# A nanobody against a Pedobacter DUF6624 protein

A strand tyrosine, held by both its ring and its backbone, marked the site where this nanobody met its target, a DUF6624 domain-containing protein from Pedobacter. All structures and binding outcomes here were computed, and none was measured.

Target sequence: MKISLFFLLSFIALNSFGQSKINSALAKSINMMFEEDQKWRAEYNKINFGEKSDYDEPTVNKMLAETDSGNLILAKKIILKYGFPGYNLVGTEASNQFWSIIQHCDDDLILQKKALFLMDKEVKRKNASASNNAMLRDRILVSEGKKQIYGTQVRYNVELKKSQPFPITDPENVDIRRKSVGLTTLAEYLKLFNR

Starting nanobody: QVQLVESGGGSAQPGGSLRLSCAVSGSRLRPVIMGWFRQAPGKQRELVARINLGNGVTNYADSVKGRFTISRDNGWNTVYLQSNSLKPEDSAVYYCNVDARDLVYDIDIYYWGQGTQVTVSS

Predicted starting complex, target first:
């Protein structure tokens, strides 16, 4: 038995022994970006629902804006140097966290589109989340006033007192498209927003 | 709660102009998209113009392109509809709306104003 070949395949498959293929410094940087993003979104939510925050509203608004701005700058640098950081570069968790940061870069459509284009390639290689890619694609379409593909972008219509998706291209076949990217049915998804 | 305050409606002659304003106040959520719809008697509510406050992208109904301009102030909470070269078929109740984002659940809450009447004499 060629033990060296089996160990190389096992070493690559485990991704944990000897010299890791994961860029741990990049993964940690993405995690820190994500944690800061989530912190100030959670504090914003506390204030908006009348819950107690350790910070006053002007501070929360300022820190949220600064976090968004700083994460935008860092996301551009990461895209420029590494492309879209897929699973084999940063692991599943950090790759998904980076997608979340790009989702929140609503002020920079050019960056979001570039990130989507690069992420498409990683998804084809099974190196990034197909469902997260579908959500980013829909977010960009909706932000441009276009019909979305997968129905992942949802709004609560206060007149109808119902959550509904933004307009969907070919809505009769949406669940086929959703399944192809690992999403549940649209009806099941909408239950998350209809109490 | 979110409140939309519309102003600037009224009467105009054909070829005239009106400037509609809509201000968002009391929002617990961040305004992301604002716009104008209109509804004439017996007709469905139709899009007139919208603006994405984050990226600046605008969209217009074909019937108003080149005549109407949507814009915003620097504060994220007020949009304007400059309505030029008005025609009798522009007569309708004009509704402001806003998509305000819940930053935790990443869902938009879609609010409407009470409407302001625009009447263009024939």
């Amino acid at each position: 038995m060629k033990i060296s070949l089996f160990f190389l395949l096992s070493f690559i498959a485990l991704n944990s022994f000897g010299q890791s293929k994961i860029n741990s410094a990049l993964a940690k940087s993405i995690n820190m970006m994500f944690e800061e993003d989530q912190k100030w979104r959670a504090e914003y939510n506390k204030i908006n629902f009348g819950e107690k925050s350790d910070y006053d509203e002007p501070t929360v608004n300022k820190m949220l804006a600064e976090t968004d701005s700083g994460n935008l700058i860092l996301a551009k640098k990461i895209i420029l140097k590494y492309g879209f950081p897929g699973y084999n570069l940063v692991g599943t968790e950090a790759s998904n966290q980076f997608w979340s940061i790009i989702q929140h870069c609503d002020d920079d459509l050019i960056l979001q589109k570039k990130a989507l284009f690069l992420m498409d390639k990683e998804v084809k290689r099974k190196n990034a989340s197909a469902s997260n890619n579908a959500m980013l694609r829909d977010r960009i379409l909706v932000s441009e006033g276009k019909k979305q593909i997968y129905g992942t972008q949802v709004r609560y219509n206060v007149e109808l007192k119902k959550s509904q998706p933004f307009p969907i291209t070919d809505p009769e076949n949406v669940d086929i498209r959703r399944k192809s990217v690992g999403l549940t049915t649209l009806a099941e998804y909408l239950k998350l927003f209809n109490r | 709660q979110v409140q939309l305050v519309e102003s600037g409606g009224g009467s105009a002659q054909p070829g005239g102009s009106l400037r509609l304003s809509c201000a968002v106040s009391g929002s617990r959520l961040r305004p992301v998209i604002m716009g104008w719809f209109r509804q004439a008697p017996g007709k469905q509510r139709e899009l007139v113009a919208r603006i994405n406050l984050g990226n600046g992208v605008t969209n217009y109904a074909d019937s108003v392109k080149g005549r109407f301009t949507i814009s915003r102030d620097n504060g994220w909470n007020t949009v304007y509809l400059q309505s030029n070269s008005l025609k009798p078929e522009d007569s309708a109740v004009y509704y402001c709306n806003v998509d305000a984002r819940d930053l935790v659940y990443d869902i938009d809450i879609y609010y409407w104003g009470q409407g302001t009447q625009v009447t263009v004499s024939s």

Residues are numbered sequentially along each chain, not by an antibody scheme. At the start, the binder's CDR3 ran beside that tyrosine, target Tyr156, while CDR1 met target Tyr44 and Asn48, and CDR2 lay against target Ser143 and Glu144. Each variant was made from the best design so far, called the baseline, and compared with it.

## CDR3 along the target strand

Y110E was predicted to be highly beneficial for binding, relative to the starting design. Binder Tyr110 had rested against target Arg155 and Asn157, pairing its backbone with target Tyr156 and Val158. Glutamate kept the Arg155 packing and Tyr156 pairing, and added a salt bridge to Arg155 and a hydrogen bond to Asn157. This polar match apparently outweighed the loss of the Val158 pairing and of packing elsewhere on target Phe166 and Glu159. The variant became the baseline.

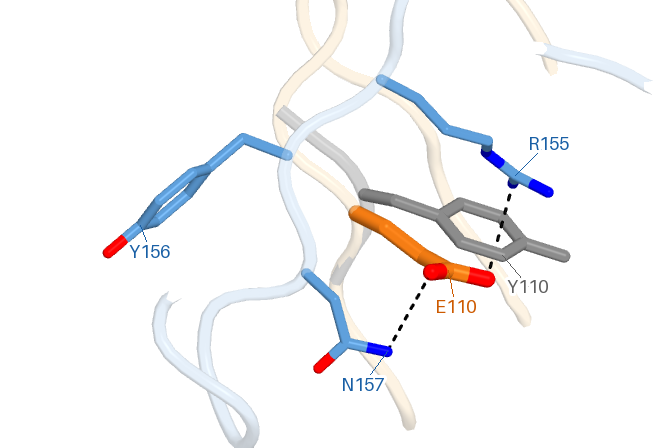
Y110E beside target Arg155, Tyr156 and Asn157, with the old side chain gray, the new one orange and target residues blue. Each close-up shows one of several predicted models, with close polar atoms joined by dashes; the text follows the consensus of the predictions, so the two can differ.

## The loops against the target helices

V57S/L103D was expected to weaken binding greatly, and was dropped. In CDR2, Val57 had leaned on target Glu144, while CDR3's Leu103 had nestled among target Arg41, Tyr44 and Leu64. The variant could not be placed reliably. Putting a carboxylate among those largely nonpolar surfaces was a plausible cost, but neither edit was tested alone.

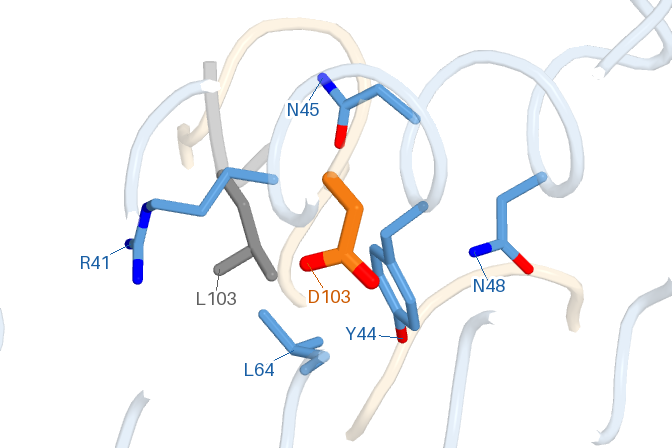
L103D laid onto the earlier design's pose, near target Arg41, Tyr44 and Leu64.

As a result of R28W/E110L, much of the predicted affinity was lost, and the baseline stood. Arg28 in CDR1 had packed against target Asn48 and hydrogen-bonded to it through the backbone, while binder Glu110 had paired with target Arg155. No dependable complex emerged. Leucine could not have kept that salt bridge, although the bulky tryptophan may also have contributed.

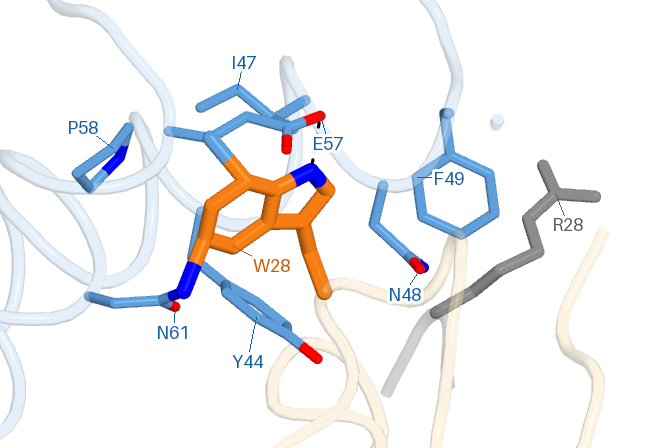
R28W with target Tyr44, Ile47, Asn48 and Glu57.

Variant L29Y/V57T lowered the computed affinity and was set aside. In CDR1, Leu29 had only grazed target Tyr44 and Asn48, whereas tyrosine reached target Phe49. Binder Thr57 lay against target Glu144 as valine had. Elsewhere, binder Asn55 gained packing on target Leu109, but binder Arg30 lost its backbone hydrogen bond to target Tyr44. These contacts did not reveal which edit was responsible.

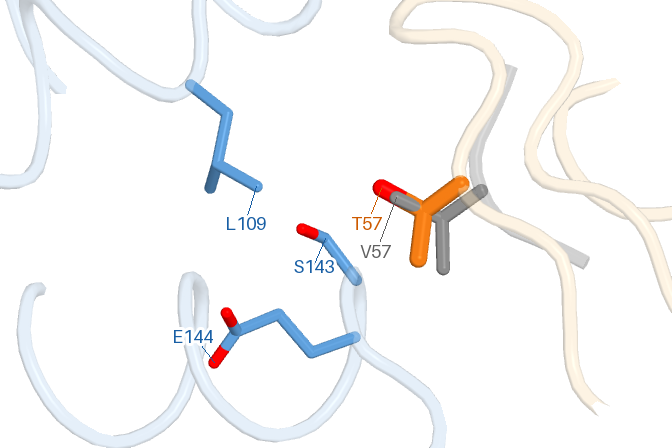
V57T with target Leu109, Ser143 and Glu144.

## CDR2 around target Ser143

N55H was likely beneficial for binding and was carried forward. Binder Asn55 had hydrogen-bonded to target Ser143. Histidine kept that bond, added one to the serine's backbone, and packed against both Ser143 and target Leu109. Binder Arg50 also settled against target Gly145. The imidazole probably suited this mixed surface because it offers a flat face as well as polar nitrogens.

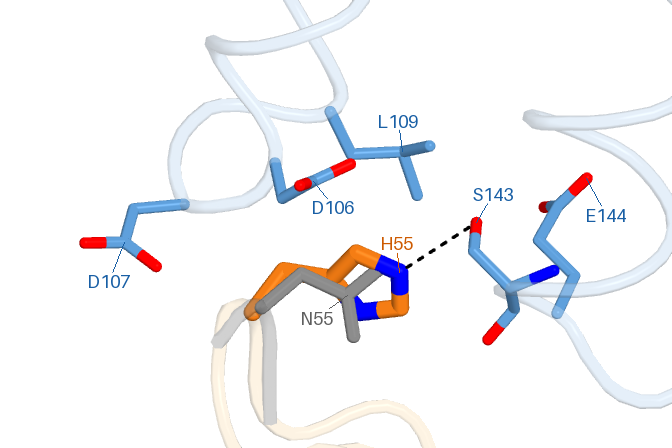
N55H with target Leu109, Ser143 and Glu144.

G54R/Y105S was expected to strengthen binding, and both edits entered the baseline. Binder Gly54 had scarcely reached target Asp106 and Asp107, whereas arginine lay against both and formed a salt bridge with Asp107. Position 105 in CDR3 had no persistent target contact as tyrosine or serine, and binder Ile107 lost its packing on target Val154. Filling the space beside the aspartates was the more visible explanation, but an indirect effect of the serine could not be excluded.

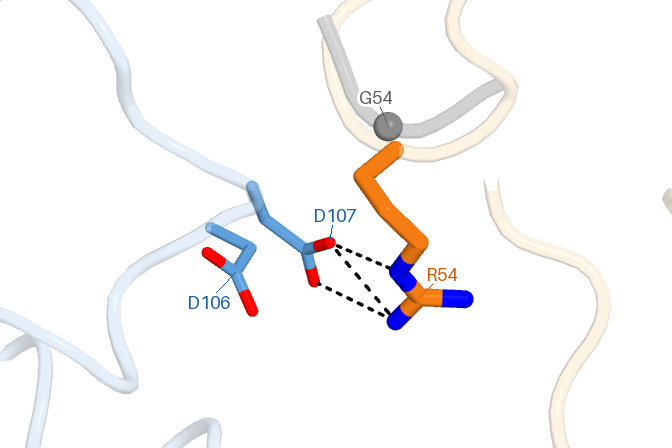
G54R with target Asp106 and Asp107.

With the reversion H55N, predicted affinity was lost, so histidine stayed. Asparagine only brushed target Asp106, Leu109 and Ser143, giving up the ring's packing and hydrogen bonds. Binder Arg50 also lost a hydrogen bond to the backbone of target Ser143, and binder Arg54 its packing on target Asp107. This suggested that histidine helped seat the neighboring CDR2 residues.

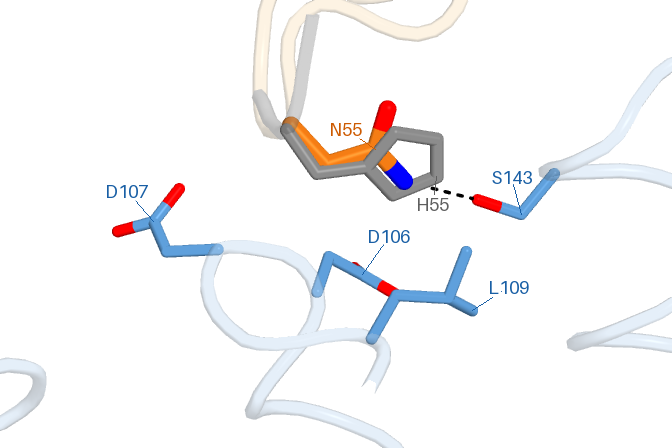
H55N with target Asp106, Asp107, Leu109 and Ser143.

Variant V57K sharply decreased the modelled affinity and was not kept. Binder Val57 had packed against target Glu144, so a positive charge might have seemed a good match, yet the variant found no convincing placement. The position may need a compact nonpolar side chain, a reading consistent with the earlier serine and threonine variants, although each of those carried a second edit.

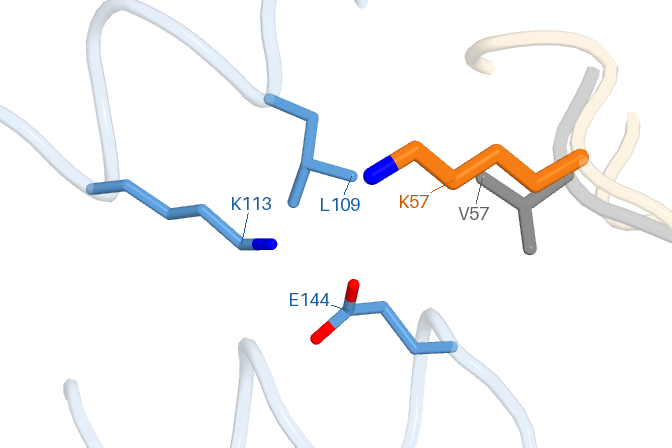
V57K laid onto the earlier design's pose, near target Leu109, Lys113 and Glu144.

## CDR3 beside target Phe166

D99E was predicted to be neutral for binding, and the baseline kept aspartate. Binder Asp99 by then formed a salt bridge with target Arg155. The longer glutamate preserved it and reached target Phe166, while binder Glu110 lost its packing on Arg155. With the charge conserved, the packing changes may have offset each other.

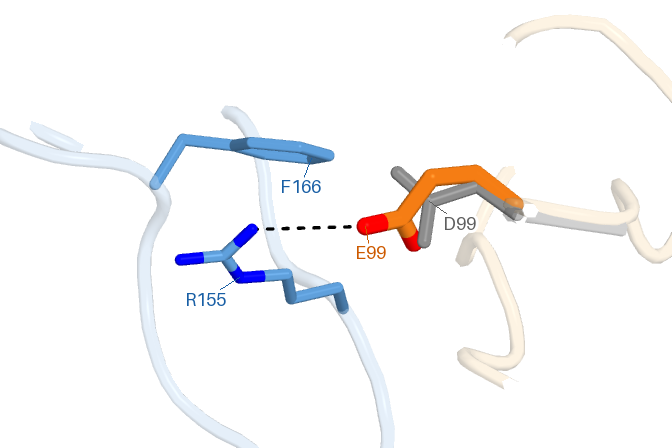
D99E with target Arg155 and Phe166.

D108L was expected to leave binding about unchanged and was not adopted. Like binder Asp108, leucine rested on target Phe166 and paired its backbone with target Tyr156, and it also paired with target Val154. Strand pairing uses main-chain atoms, which probably explained why an acid and a hydrocarbon served about equally.

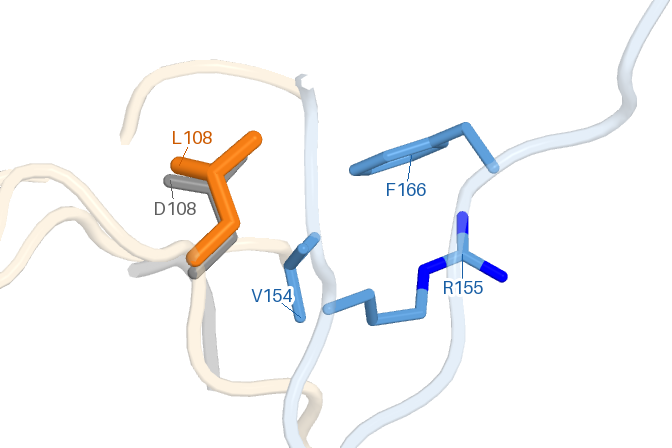
D108L with target Val154, Arg155 and Phe166.

## Polar contacts of CDR2 and CDR1

N52Q cost a large share of the predicted affinity and was rejected. In CDR2, Asn52 had hydrogen-bonded to the backbone of target Ser143. Glutamine merely pressed against that serine, and binder Arg50 lost its own bond to the same backbone. Both side chains end in an amide, so the extra methylene most likely spoiled a closely spaced hydrogen-bond arrangement.

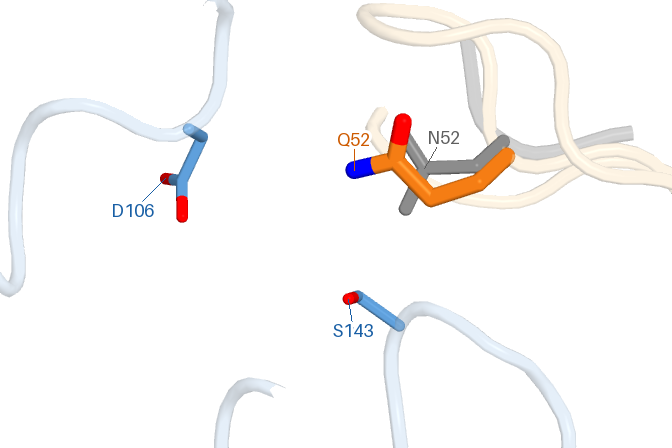
N52Q with target Asp106 and Ser143.

Variant R30L roughly matched the baseline in computed affinity and did not replace it. In CDR1, Arg30 had formed a salt bridge with target Asp68 while sitting near the like charge of target Arg41. Leucine had neither interaction and only skimmed target Tyr44. Removing an attraction together with a repulsion may have left little net change.

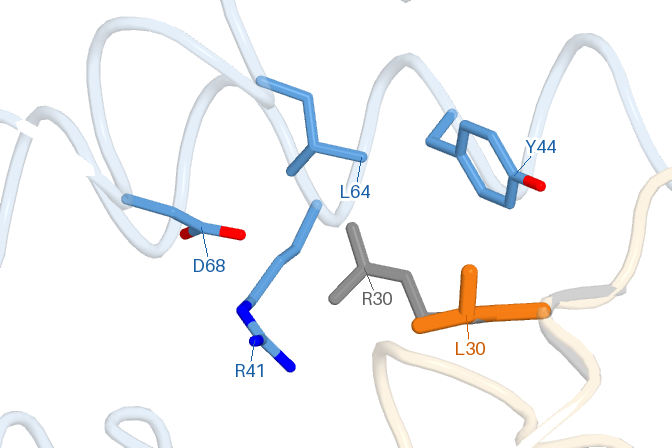
R30L with target Arg41, Tyr44, Leu64 and Asp68.

## The target strand and the acidic loop

I107T/I109L was predicted to be highly detrimental to binding, and both isoleucines were retained. In CDR3, Ile107 had packed against target Arg155 and Phe193, and Ile109 against target Tyr156. The variant's position on the target was too uncertain to interpret. Threonine offers less nonpolar surface, and leucine lacks the beta branching that favors strands, so either edit could have been costly.

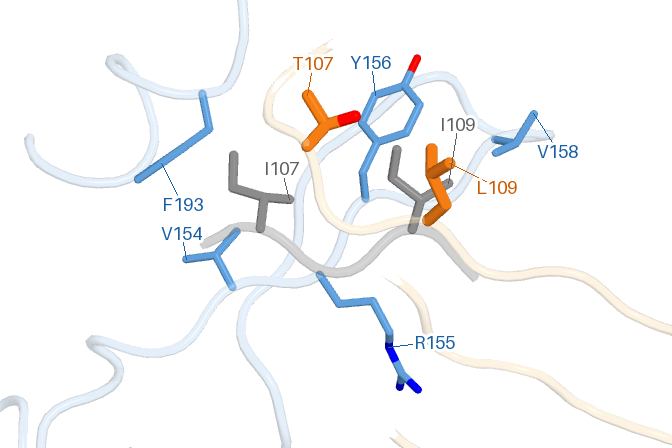
I107T/I109L laid onto the earlier design's pose, near target Arg155, Tyr156 and Phe193.

R54Y was expected to leave binding much as it was, so arginine remained. Tyrosine at this CDR2 position still covered target Asp106 and Asp107, though without the salt bridge. In CDR1, Arg28 and Arg30 lost their salt bridges to target Glu57 and Asp68, respectively, and Arg30 was no longer close to target Arg41. The result suggested that packing mattered more than charge at binder position 54.

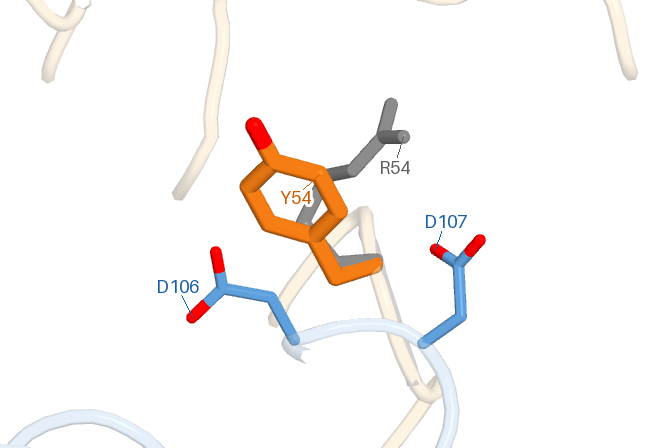
R54Y with target Asp106 and Asp107.

As a result of N52S/E110W, predicted affinity fell steeply, and the baseline held. Binder Asn52 had bonded to the backbone of target Ser143, and binder Glu110 had paired with target Arg155. The variant yielded no trustworthy complex. Serine may have been too short for the first contact, and tryptophan lacked the charge for the second, but their effects could not be separated.

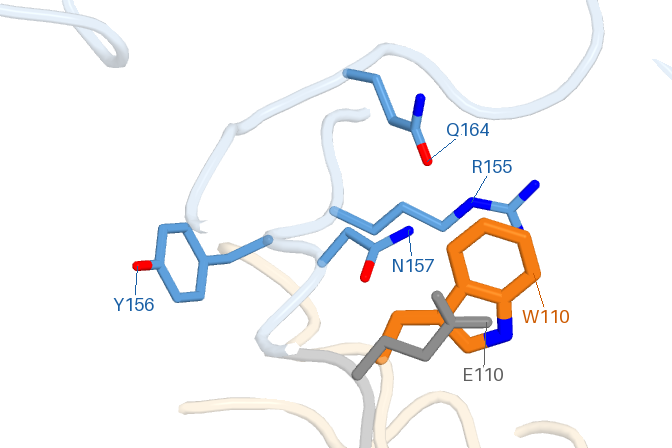
E110W with target Arg155, Tyr156, Asn157 and Gln164.

## The interface as a whole

The best design carried G54R/N55H/Y105S/Y110E and was predicted to bind far better than the start, with a confidently modelled interface.

Final nanobody: QVQLVESGGGSAQPGGSLRLSCAVSGSRLRPVIMGWFRQAPGKQRELVARINLRHGVTNYADSVKGRFTISRDNGWNTVYLQSNSLKPEDSAVYYCNVDARDLVSDIDIEYWGQGTQVTVSS

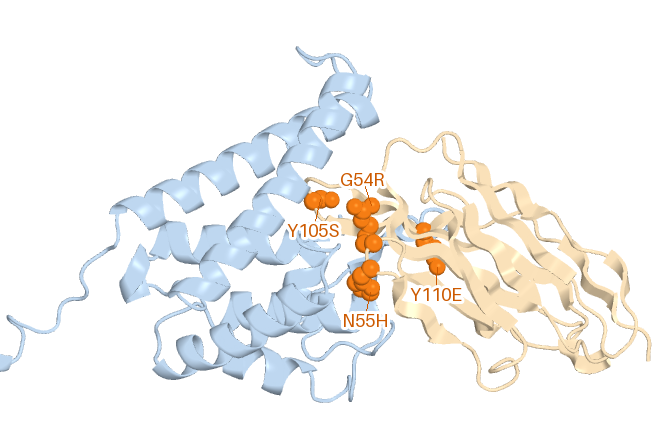
The final complex, with the target pale blue, the binder pale orange and the side chains that differ from the start as orange spheres.

The predictions favored a CDR3 that paired its backbone with target Tyr156 and offered target Arg155 a glutamate from position 110. They also favored keeping the binder's nonpolar Leu103, Ile107 and Ile109, although that evidence came only from paired edits. In CDR2, they favored the short amide of Asn52 and the ring of His55 against target Ser143, compact Val57 against target Glu144, and probably a large side chain at position 54 over the target's aspartates.

The binder had latitude at positions 30 and 108, which accepted leucine, and at 99, which accepted either acid. The predictions argued against lengthening binder Asn52, returning position 55 to asparagine or putting lysine at 57, and, less directly, against removing the charge at 110 or making the nonpolar CDR3 contacts polar.